Substitutions in a minibinder against a Paenibacillaceae sigma factor

The target was a sigma-70 family RNA polymerase sigma factor from Paenibacillaceae, or possibly one domain of it.

Target sequence: MSLLFLSACENDDDKIYMTDLYERYYPLMKKKACSIVQDYEVVDDLIQEAFLKLIPKISLLRSLSCYKTTSYIVNTIKHVAIDHIRKKARLSNHVYTGLDDDLAEQIPDFQAATEENYMKTEECEALEKAMFQLSERDRTLLYFKYNMEMGDQQIGDLLNIPTRHVRQYVARARHRALHILSEKGEYHV

Starting binder sequence: SEEEILREITYLQEKLKQMPYTMELIRTSGMFSEEQKKELMKLAEKAKKKNEKLLEEYKDKLMKS

Predicted structure:
């Protein structure tokens, strides 16, 4: 499928960002749109329309956590798909309601919670950018603990760390990664 | 809830995005013997496959919610 929406991007950095978002979220958006419109033939057009609506929001999207970005994108395709159905109904019956117009322009409200459990997704996303600045030991702790889901005993045996202390070593590595991001202004708690 | 499903999807996507970097660290590390690297690569492949399967399961849950 052609990525025609990229022509609306102002610069190459935005094109790269939007291409990455498209590749990452296309399967999820397709499944969501198909559940709403049932018409496979229009789904790719709806996804293109959703991405056209996302381009003015690039600065906002860059500031969001992975979770909030995922939710924003899913809500955008949901609104585009619902609007598609309702526009066809309105044109056919000449009936119009204002309620449908609010969905695509609203930013989802994710300001309500800053719990420690909420931190899991945001911390993982932020740590990607800091990983190249960490020592090999710190990268190993974080990758083995989170990406490989390795147990504390296995980690301790591999790194010669007492098992009971592995959690503390992982926490310190995570803190150093977040500190690096805070210095660059790329991550907010 | 849909919020919990989206959180899990996002978490799994990030872990899968990080897996190539994990594998490169294992391949190039000076911290491990070649025998340890072989075992670690098997564990990394197993974790990757597990997370790919979970991601598809959560995507299916999102479609049903």
């Amino acid at each position: 499928m052609s990525l025609l929406f990229l022509s609306a991007c102002e610069n190459d950095d935005d094109k790269i960002y939007m291409t990455d978002l498209y590749e990452r979220y296309y399967p999820l958006m397709k499944k969501k749109a198909c559940s709403i419109v049932q018409d496979y033939e229009v789904v790719d057009d709806l996804i293109q329309e959703a991405f056209l609506k996302l381009i003015p929001k690039i600065s906002l999207l860059r500031s969001l956590s992975c979770y909030k970005t995922t939710s924003y994108i899913v809500n955008t395709i949901k609104h585009v798909a619902i609007d598609h159905i309702r526009k066809k109904a309105r044109l056919s019956n000449h009936v119009y309601t204002g309620l449908d117009d609010d969905l695509a322009e609203q930013i989802p409200d994710f300001q309500a919670a800053t719990e420690e459990n909420y931190m899991k997704t945001e911390e993982c996303e932020a740590l990607e950018k800091a990983m190249f600045q960490l020592s090999e030991r710190d990268r190993t702790l974080l990758y083995f603990k989170y990406n490989m889901e390795m147990g504390d005993q296995q980690i301790g045996d591999l790194l010669n760390i007492p098992t009971r202390h592995v959690r503390q070593y992982v926490a310190r590595a995570r803190h150093r990664a977040l500190h690096i991001l805070s210095e660059k202004g790329e991550y907010h708690v | 809830s849909e919020e919990e499903i989206l959180r899990e999807i996002t978490y799994l996507q990030e872990k899968l995005k990080q897996m190539p970097y994990t594998m490169e660290l294992i391949r190039t590390s000076g911290m491990f013997s070649e025998e340890q690297k072989k075992e670690l690569m098997k564990l990394a492949e197993k974790a990757k496959k597990k997370n790919e399967k979970l991601l598809e399961e959560y995507k299916d849950k999102l479609m049903k919610s």

All structures and effects described here came from computational prediction, and none was confirmed by experiment.

Relative to the starting binder, which was the first template, K59M strengthened the predicted association with the target. The lysine, in binder helix 2, had only grazed target P27, L28 and K31, whereas methionine packed against them. An uncharged, flexible side chain probably suited this nonpolar patch and avoided placing a positive charge beside target K31. The mutant became the template.

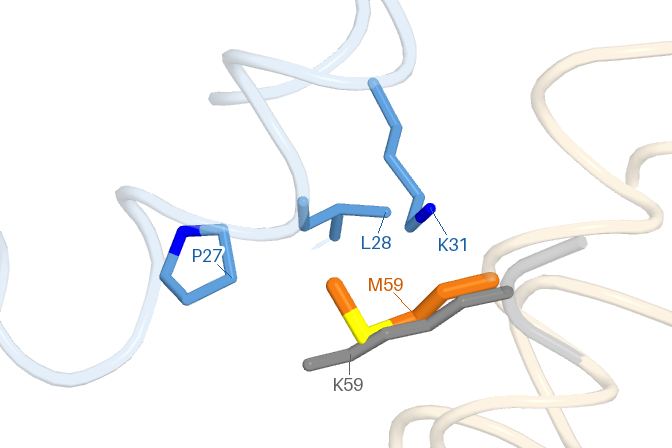
K59M is shown with target P27, L28 and K31, with the old side chain in gray, the new one in orange and target residues in blue. Only one of the repeated predictions is pictured each time, with dashes for its possible hydrogen bonds; the text counts only contacts that most of the models share.

Q13L/A47V made the binder stick more tightly in the model. In helix 1, Q13 had hydrogen-bonded to the backbone of target R24, while leucine lay against target Y25. In helix 2, position 47 moved its contact from target M148 to E149, and binder K17 gained a salt bridge to target D20. Added nonpolar packing may have helped, but neither substitution was tested alone. Both were carried forward.

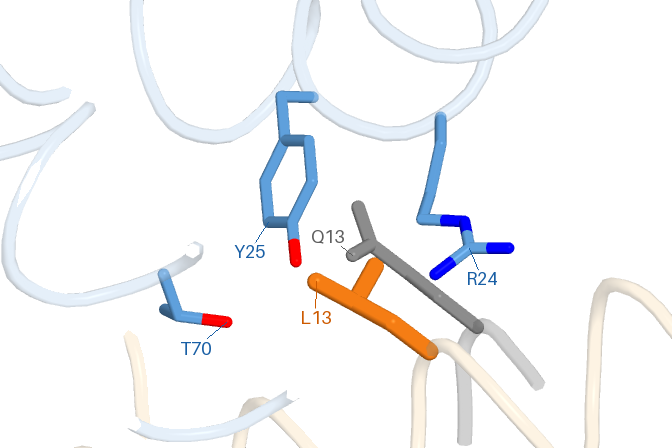
Q13L is shown with target R24, Y25 and T70.

For predicted binding, Q18M was neutral. This helix 1 position exchanged a hydrogen bond to target N147 for packing against target L127 and Y143, while the neighbouring binder backbone formed hydrogen bonds to target N147. Gains and losses apparently balanced, and the template was kept.

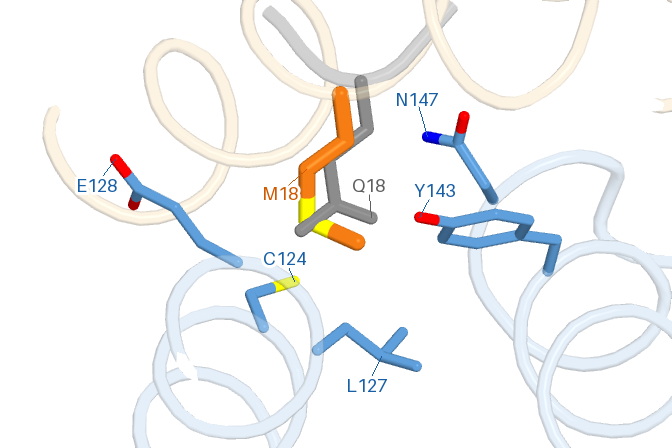
Q18M is shown with target L127, Y143 and N147.

E14Q pushed computed binding neither up nor down. E14, in helix 1, had formed a salt bridge with target R24 and touched target C124, whereas glutamine only brushed target C66 and L127. The salt bridge therefore seemed dispensable. The substitution was not retained.

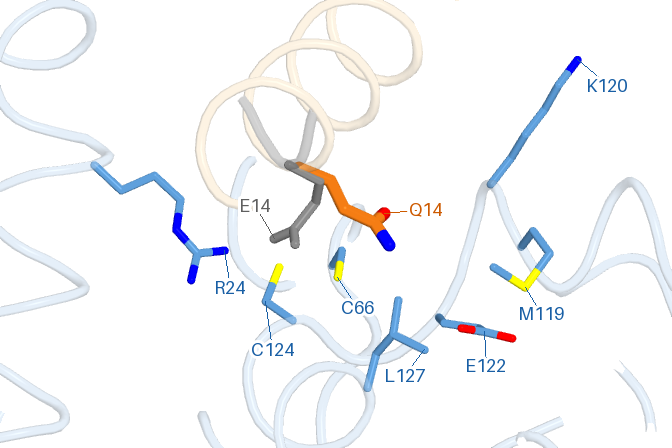
E14Q is shown with target R24, C66, C124 and L127.

Following Y21H/N51F, the target was predicted to be bound about as well as by the template, which stayed in place. Histidine in helix 1 preserved the tyrosine's contacts with target F132 and Y143, suggesting that a smaller ring sufficed. In helix 2, phenylalanine rested against target E149, to which N51 had hydrogen-bonded.

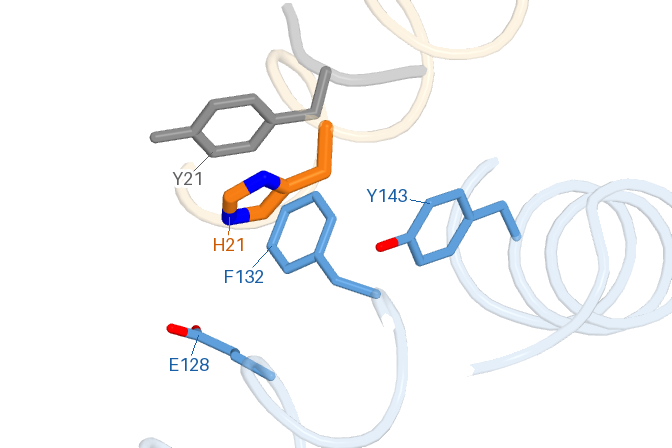
Y21H is shown with target E128, F132 and Y143.

Relative to the template, K17R/Y21H/M31K did not appreciably alter the modelled association and was set aside. Arginine in helix 1 kept the salt bridge to target D20 but not that to E128, and histidine again met target F132 and Y143. In the binder loop, M31 had lain against target E136 and T140, while lysine found no stable partner. That methionine's packing appeared to be inessential.

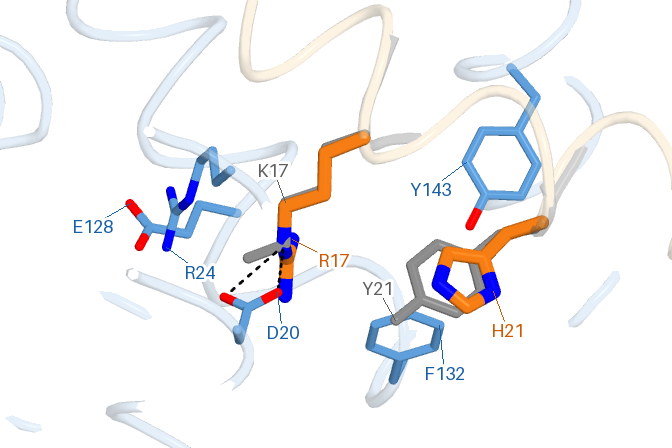
K17R and Y21H are shown with target D20, R24, E128, F132 and Y143.

E14K made the binder stick far less tightly in the prediction and was rejected. Lysine still touched target C124, but the salt bridge to target R24 disappeared, as did that between binder K17 and target D20. Since glutamine had removed the negative charge without penalty, the likelier cause was the new positive charge near target R24.

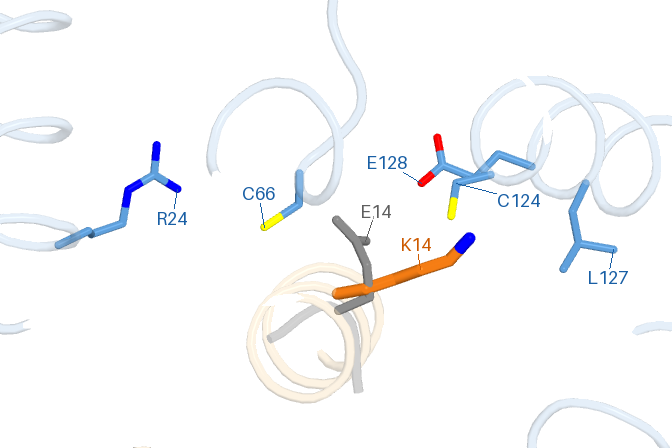
E14K is shown with target R24, C66 and C124.

As far as predicted binding went, L40P was detrimental, and the template was kept. Leucine in helix 2 had packed against target F144, whereas proline contacted target L158 instead. Proline lacks the backbone amide hydrogen that a helix relies on, so local distortion may have compounded the loss of contact with the aromatic ring.

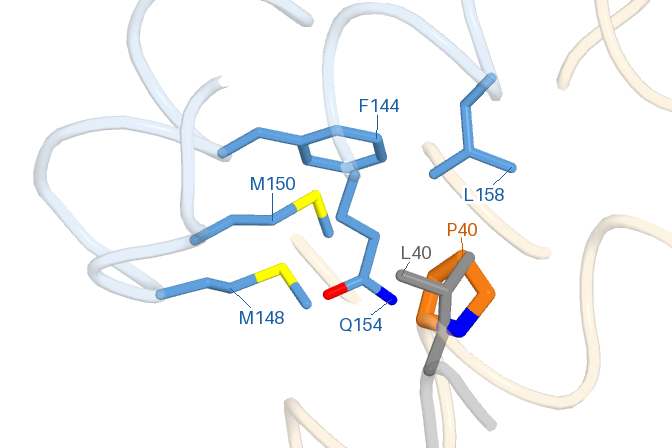
L40P is shown with target F144, M148 and L158.

K17R/M31K left computed binding essentially where it was and was not adopted. Arginine formed salt bridges with target D20 and E128, as lysine had, and remained close to target R24. Binder K31 gave up the methionine's packing and only skimmed target R137. Either basic residue thus seemed able to serve at position 17.

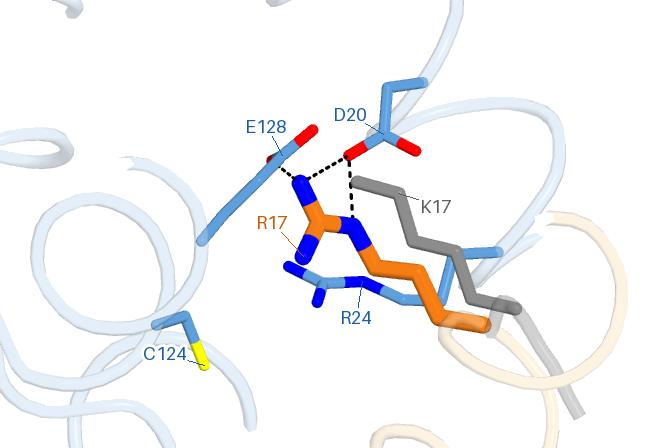
K17R is shown with target D20, R24, C124 and E128.

After L13R, the target was predicted to be bound worse than by the template, so leucine was retained. The contact with target Y25 was lost, and in a shifted pose arginine hydrogen-bonded to the backbone of target V37 and touched target I85. Binder E3, L6 and R7 all left target Y67. A long, charged side chain probably could not fit where leucine had sat.

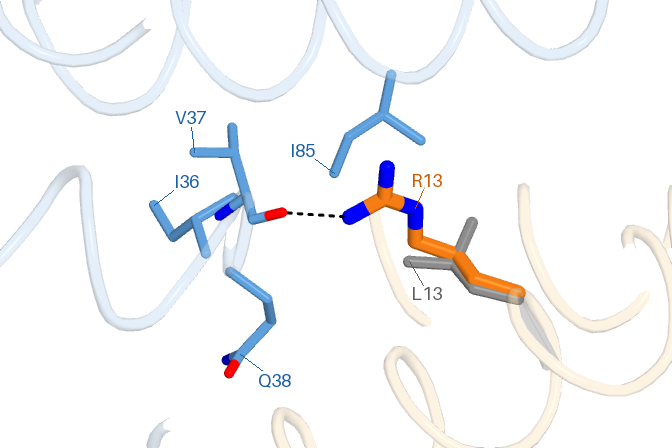
L13R is shown with target I36, V37, Q38 and I85, with the old binder superimposed on the new pose.

Compared with the template, E14N/L62F/M63A strengthened the predicted association. Asparagine replaced the salt bridge to target R24 with a hydrogen bond and packed against target C66. Near the end of helix 2, L62 had touched target V74, and phenylalanine extended this contact to target L28 and K32. Alanine at position 63 lost the methionine's packing on target K32 and S35 but stayed against K31, and its backbone hydrogen-bonded to target S35. The ring's broader coverage was a plausible contributor, although no substitution was isolated. This mutant became the template.

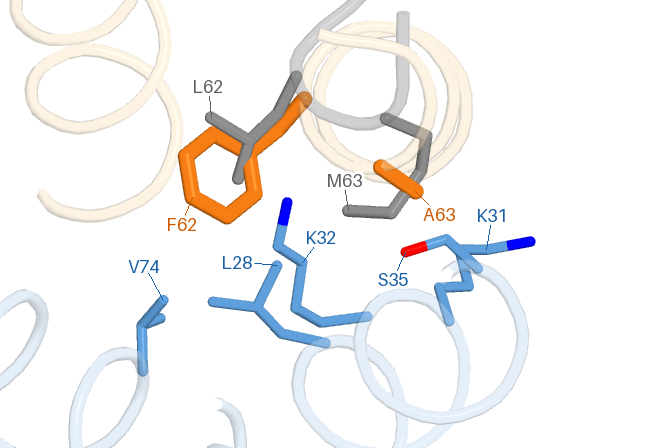
L62F and M63A are shown with target L28, K31, K32, S35 and V74.

I9R/K17H made the modelled binder hold the target far less tightly and was discarded. I9, in helix 1, had packed against target L28, whereas arginine made no consistent contact. Histidine lost the lysine's salt bridges to target D20 and E128, instead hydrogen-bonding to E128 and touching target L28. The binder also shifted, with its E3 and L6 leaving target Y67. The lost nonpolar contact, the lost charge pairing or both could have been responsible.

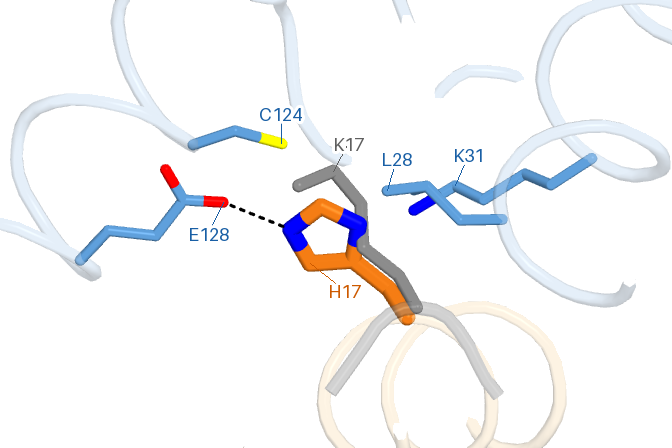
K17H is shown with target L28, K31, C124 and E128, with the old binder superimposed on the new pose.

For predicted binding, T10F/I26L/S29H was severely detrimental and was not kept. In helix 1 of the template, T10 had packed against target C66 and Y67 and hydrogen-bonded to target T70, while I26 met target F144 and M148. S29, in the binder loop, had hydrogen-bonded to target E136. The mutant could not be placed reliably on the target, so its contacts offered no explanation. Crowding by phenylalanine in the threonine's site was one possibility.

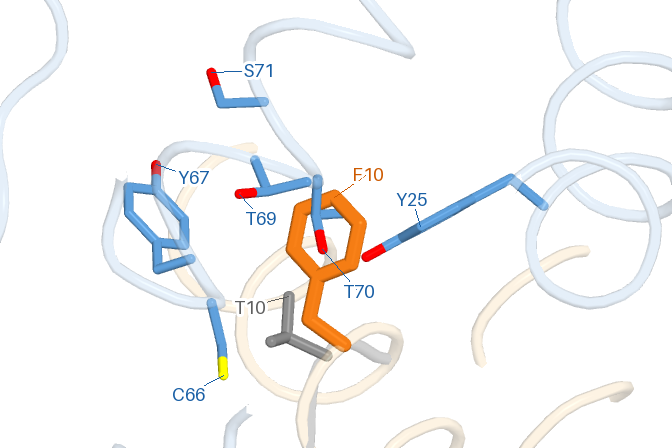
T10F is shown with target C66, Y67 and T70, with the mutant superimposed on the template's pose.

K50R/N51L/E56M pushed computed binding sharply downward, and the template again stood. In helix 2, K50 had formed a salt bridge and N51 a hydrogen bond with target E149, while E56 had paired with target K31. The mutant's placement was too uncertain to assign new contacts. Removing polar interactions at separate sites may have been costly, although the earlier tolerance of Y21H/N51F argued against the N51 hydrogen bond being essential by itself.

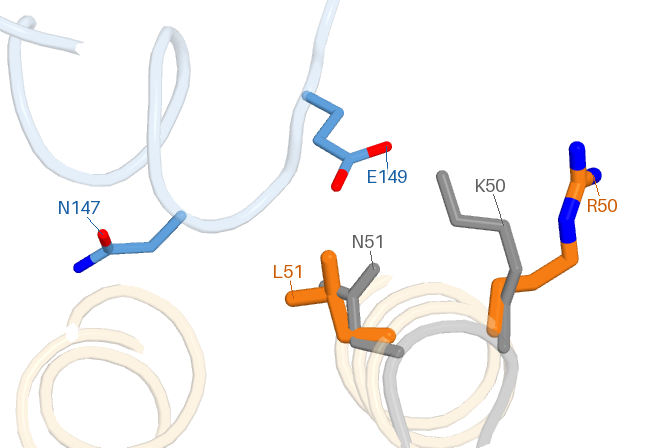
K50R and N51L are shown with target N147 and E149, with the mutant superimposed on the template's pose.

Following the reversion M59K, the target was predicted to be bound far worse than by the template. Lysine still lay against target L28 and K31 but lost the methionine's contact with target P27, and it returned a positive charge to the vicinity of target K31. This agreed with the first mutant in pointing to a preference for a nonpolar side chain here. Methionine was retained.

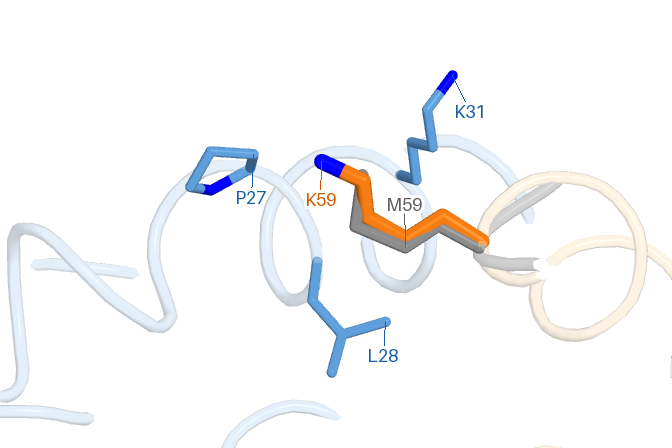
M59K is shown with target P27, L28 and K31.

Relative to the template, I26W greatly weakened the modelled association and was rejected. Tryptophan kept the isoleucine's contacts with target F144 and M148 and also reached target Y143, but binder Y21 lost its packing against target F132 and Y143. The bulky ring seemed to gain its own contact at the expense of the surrounding fit.

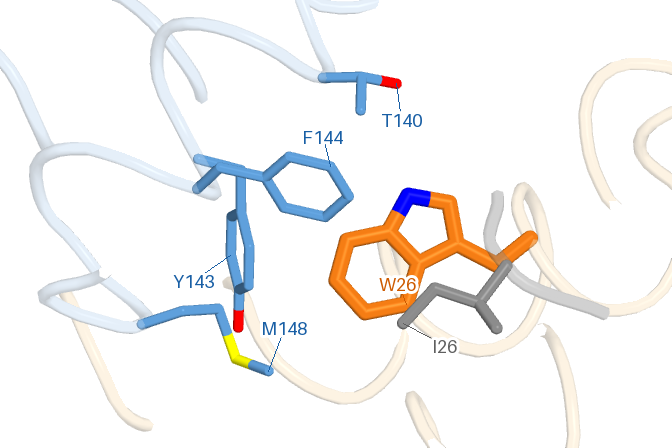
I26W is shown with target T140, Y143, F144 and M148.

V47F/E56W/S65W made the binder stick much less tightly in the prediction and was not carried forward. Phenylalanine added target N147 to the valine's contacts with target M148 and E149. W56 packed against target P27 and K31 in place of the salt bridge to K31, while terminal W65, like serine, scarcely reached target K32. Elsewhere, binder N14 lost its hydrogen bond to target R24, and binder I26 left target M148. Excess bulk or the missing salt bridge may have been the cause.

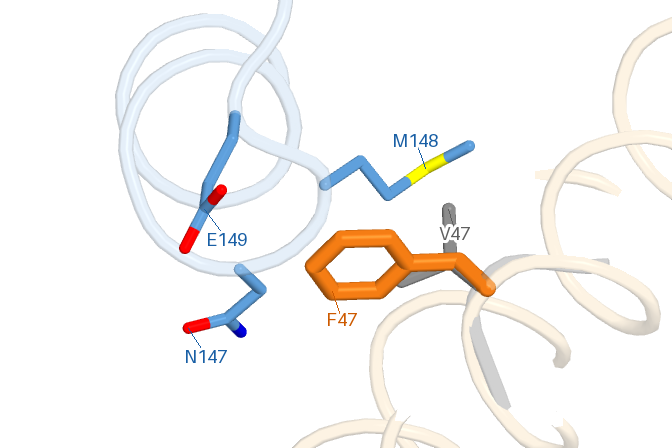
V47F is shown with target N147, M148 and E149.

The best design overall was the template established by E14N/L62F/M63A. It carried Q13L/E14N/A47V/K59M/L62F/M63A, was predicted to bind far better than the starting binder, and had a confidently modelled interface.

Final binder sequence: SEEEILREITYLLNKLKQMPYTMELIRTSGMFSEEQKKELMKLAEKVKKKNEKLLEEYMDKFAKS

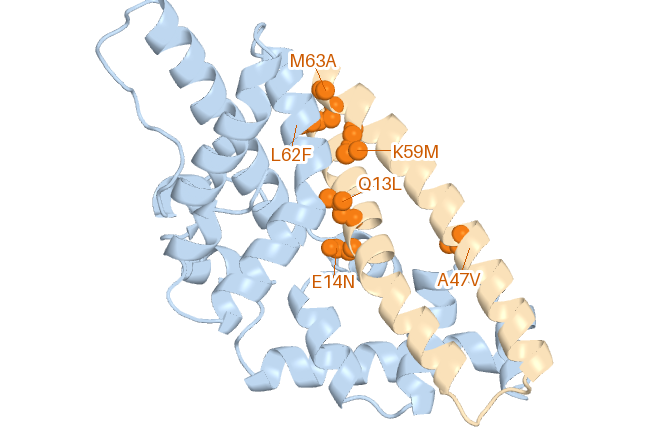
The final complex is shown with the target in pale blue, the binder in pale orange and the side chains that differ from the start as orange spheres.

Taken together, the predictions favoured nonpolar side chains of suitable size on two target surfaces. On the first, around target Y25, P27, L28 and V74, the clearest preferences were for methionine over lysine at binder position 59 and leucine over arginine at position 13. Binder I9 and F62 also packed there, and T10 hydrogen-bonded to nearby target T70, but these were tested only in combinations. The second surface, around target F132, Y143, F144 and M148, was covered by a ring at binder position 21 and by aliphatic residues including I26, L40 and V47.

Around this packing, the favoured designs had a basic residue at binder position 17 facing target D20 and E128, and an amide or acidic residue at position 14 near target R24. They also retained binder K50 opposite target E149 and binder E56 opposite target K31, although neither was tested singly. Binder positions 18, 21 and 31 tolerated the alternatives tried. The predictions argued against positive charge at binder positions 13, 14 and 59, proline at 40 and tryptophan at 26, where a larger side chain touched more of the target but disturbed neighbouring contacts.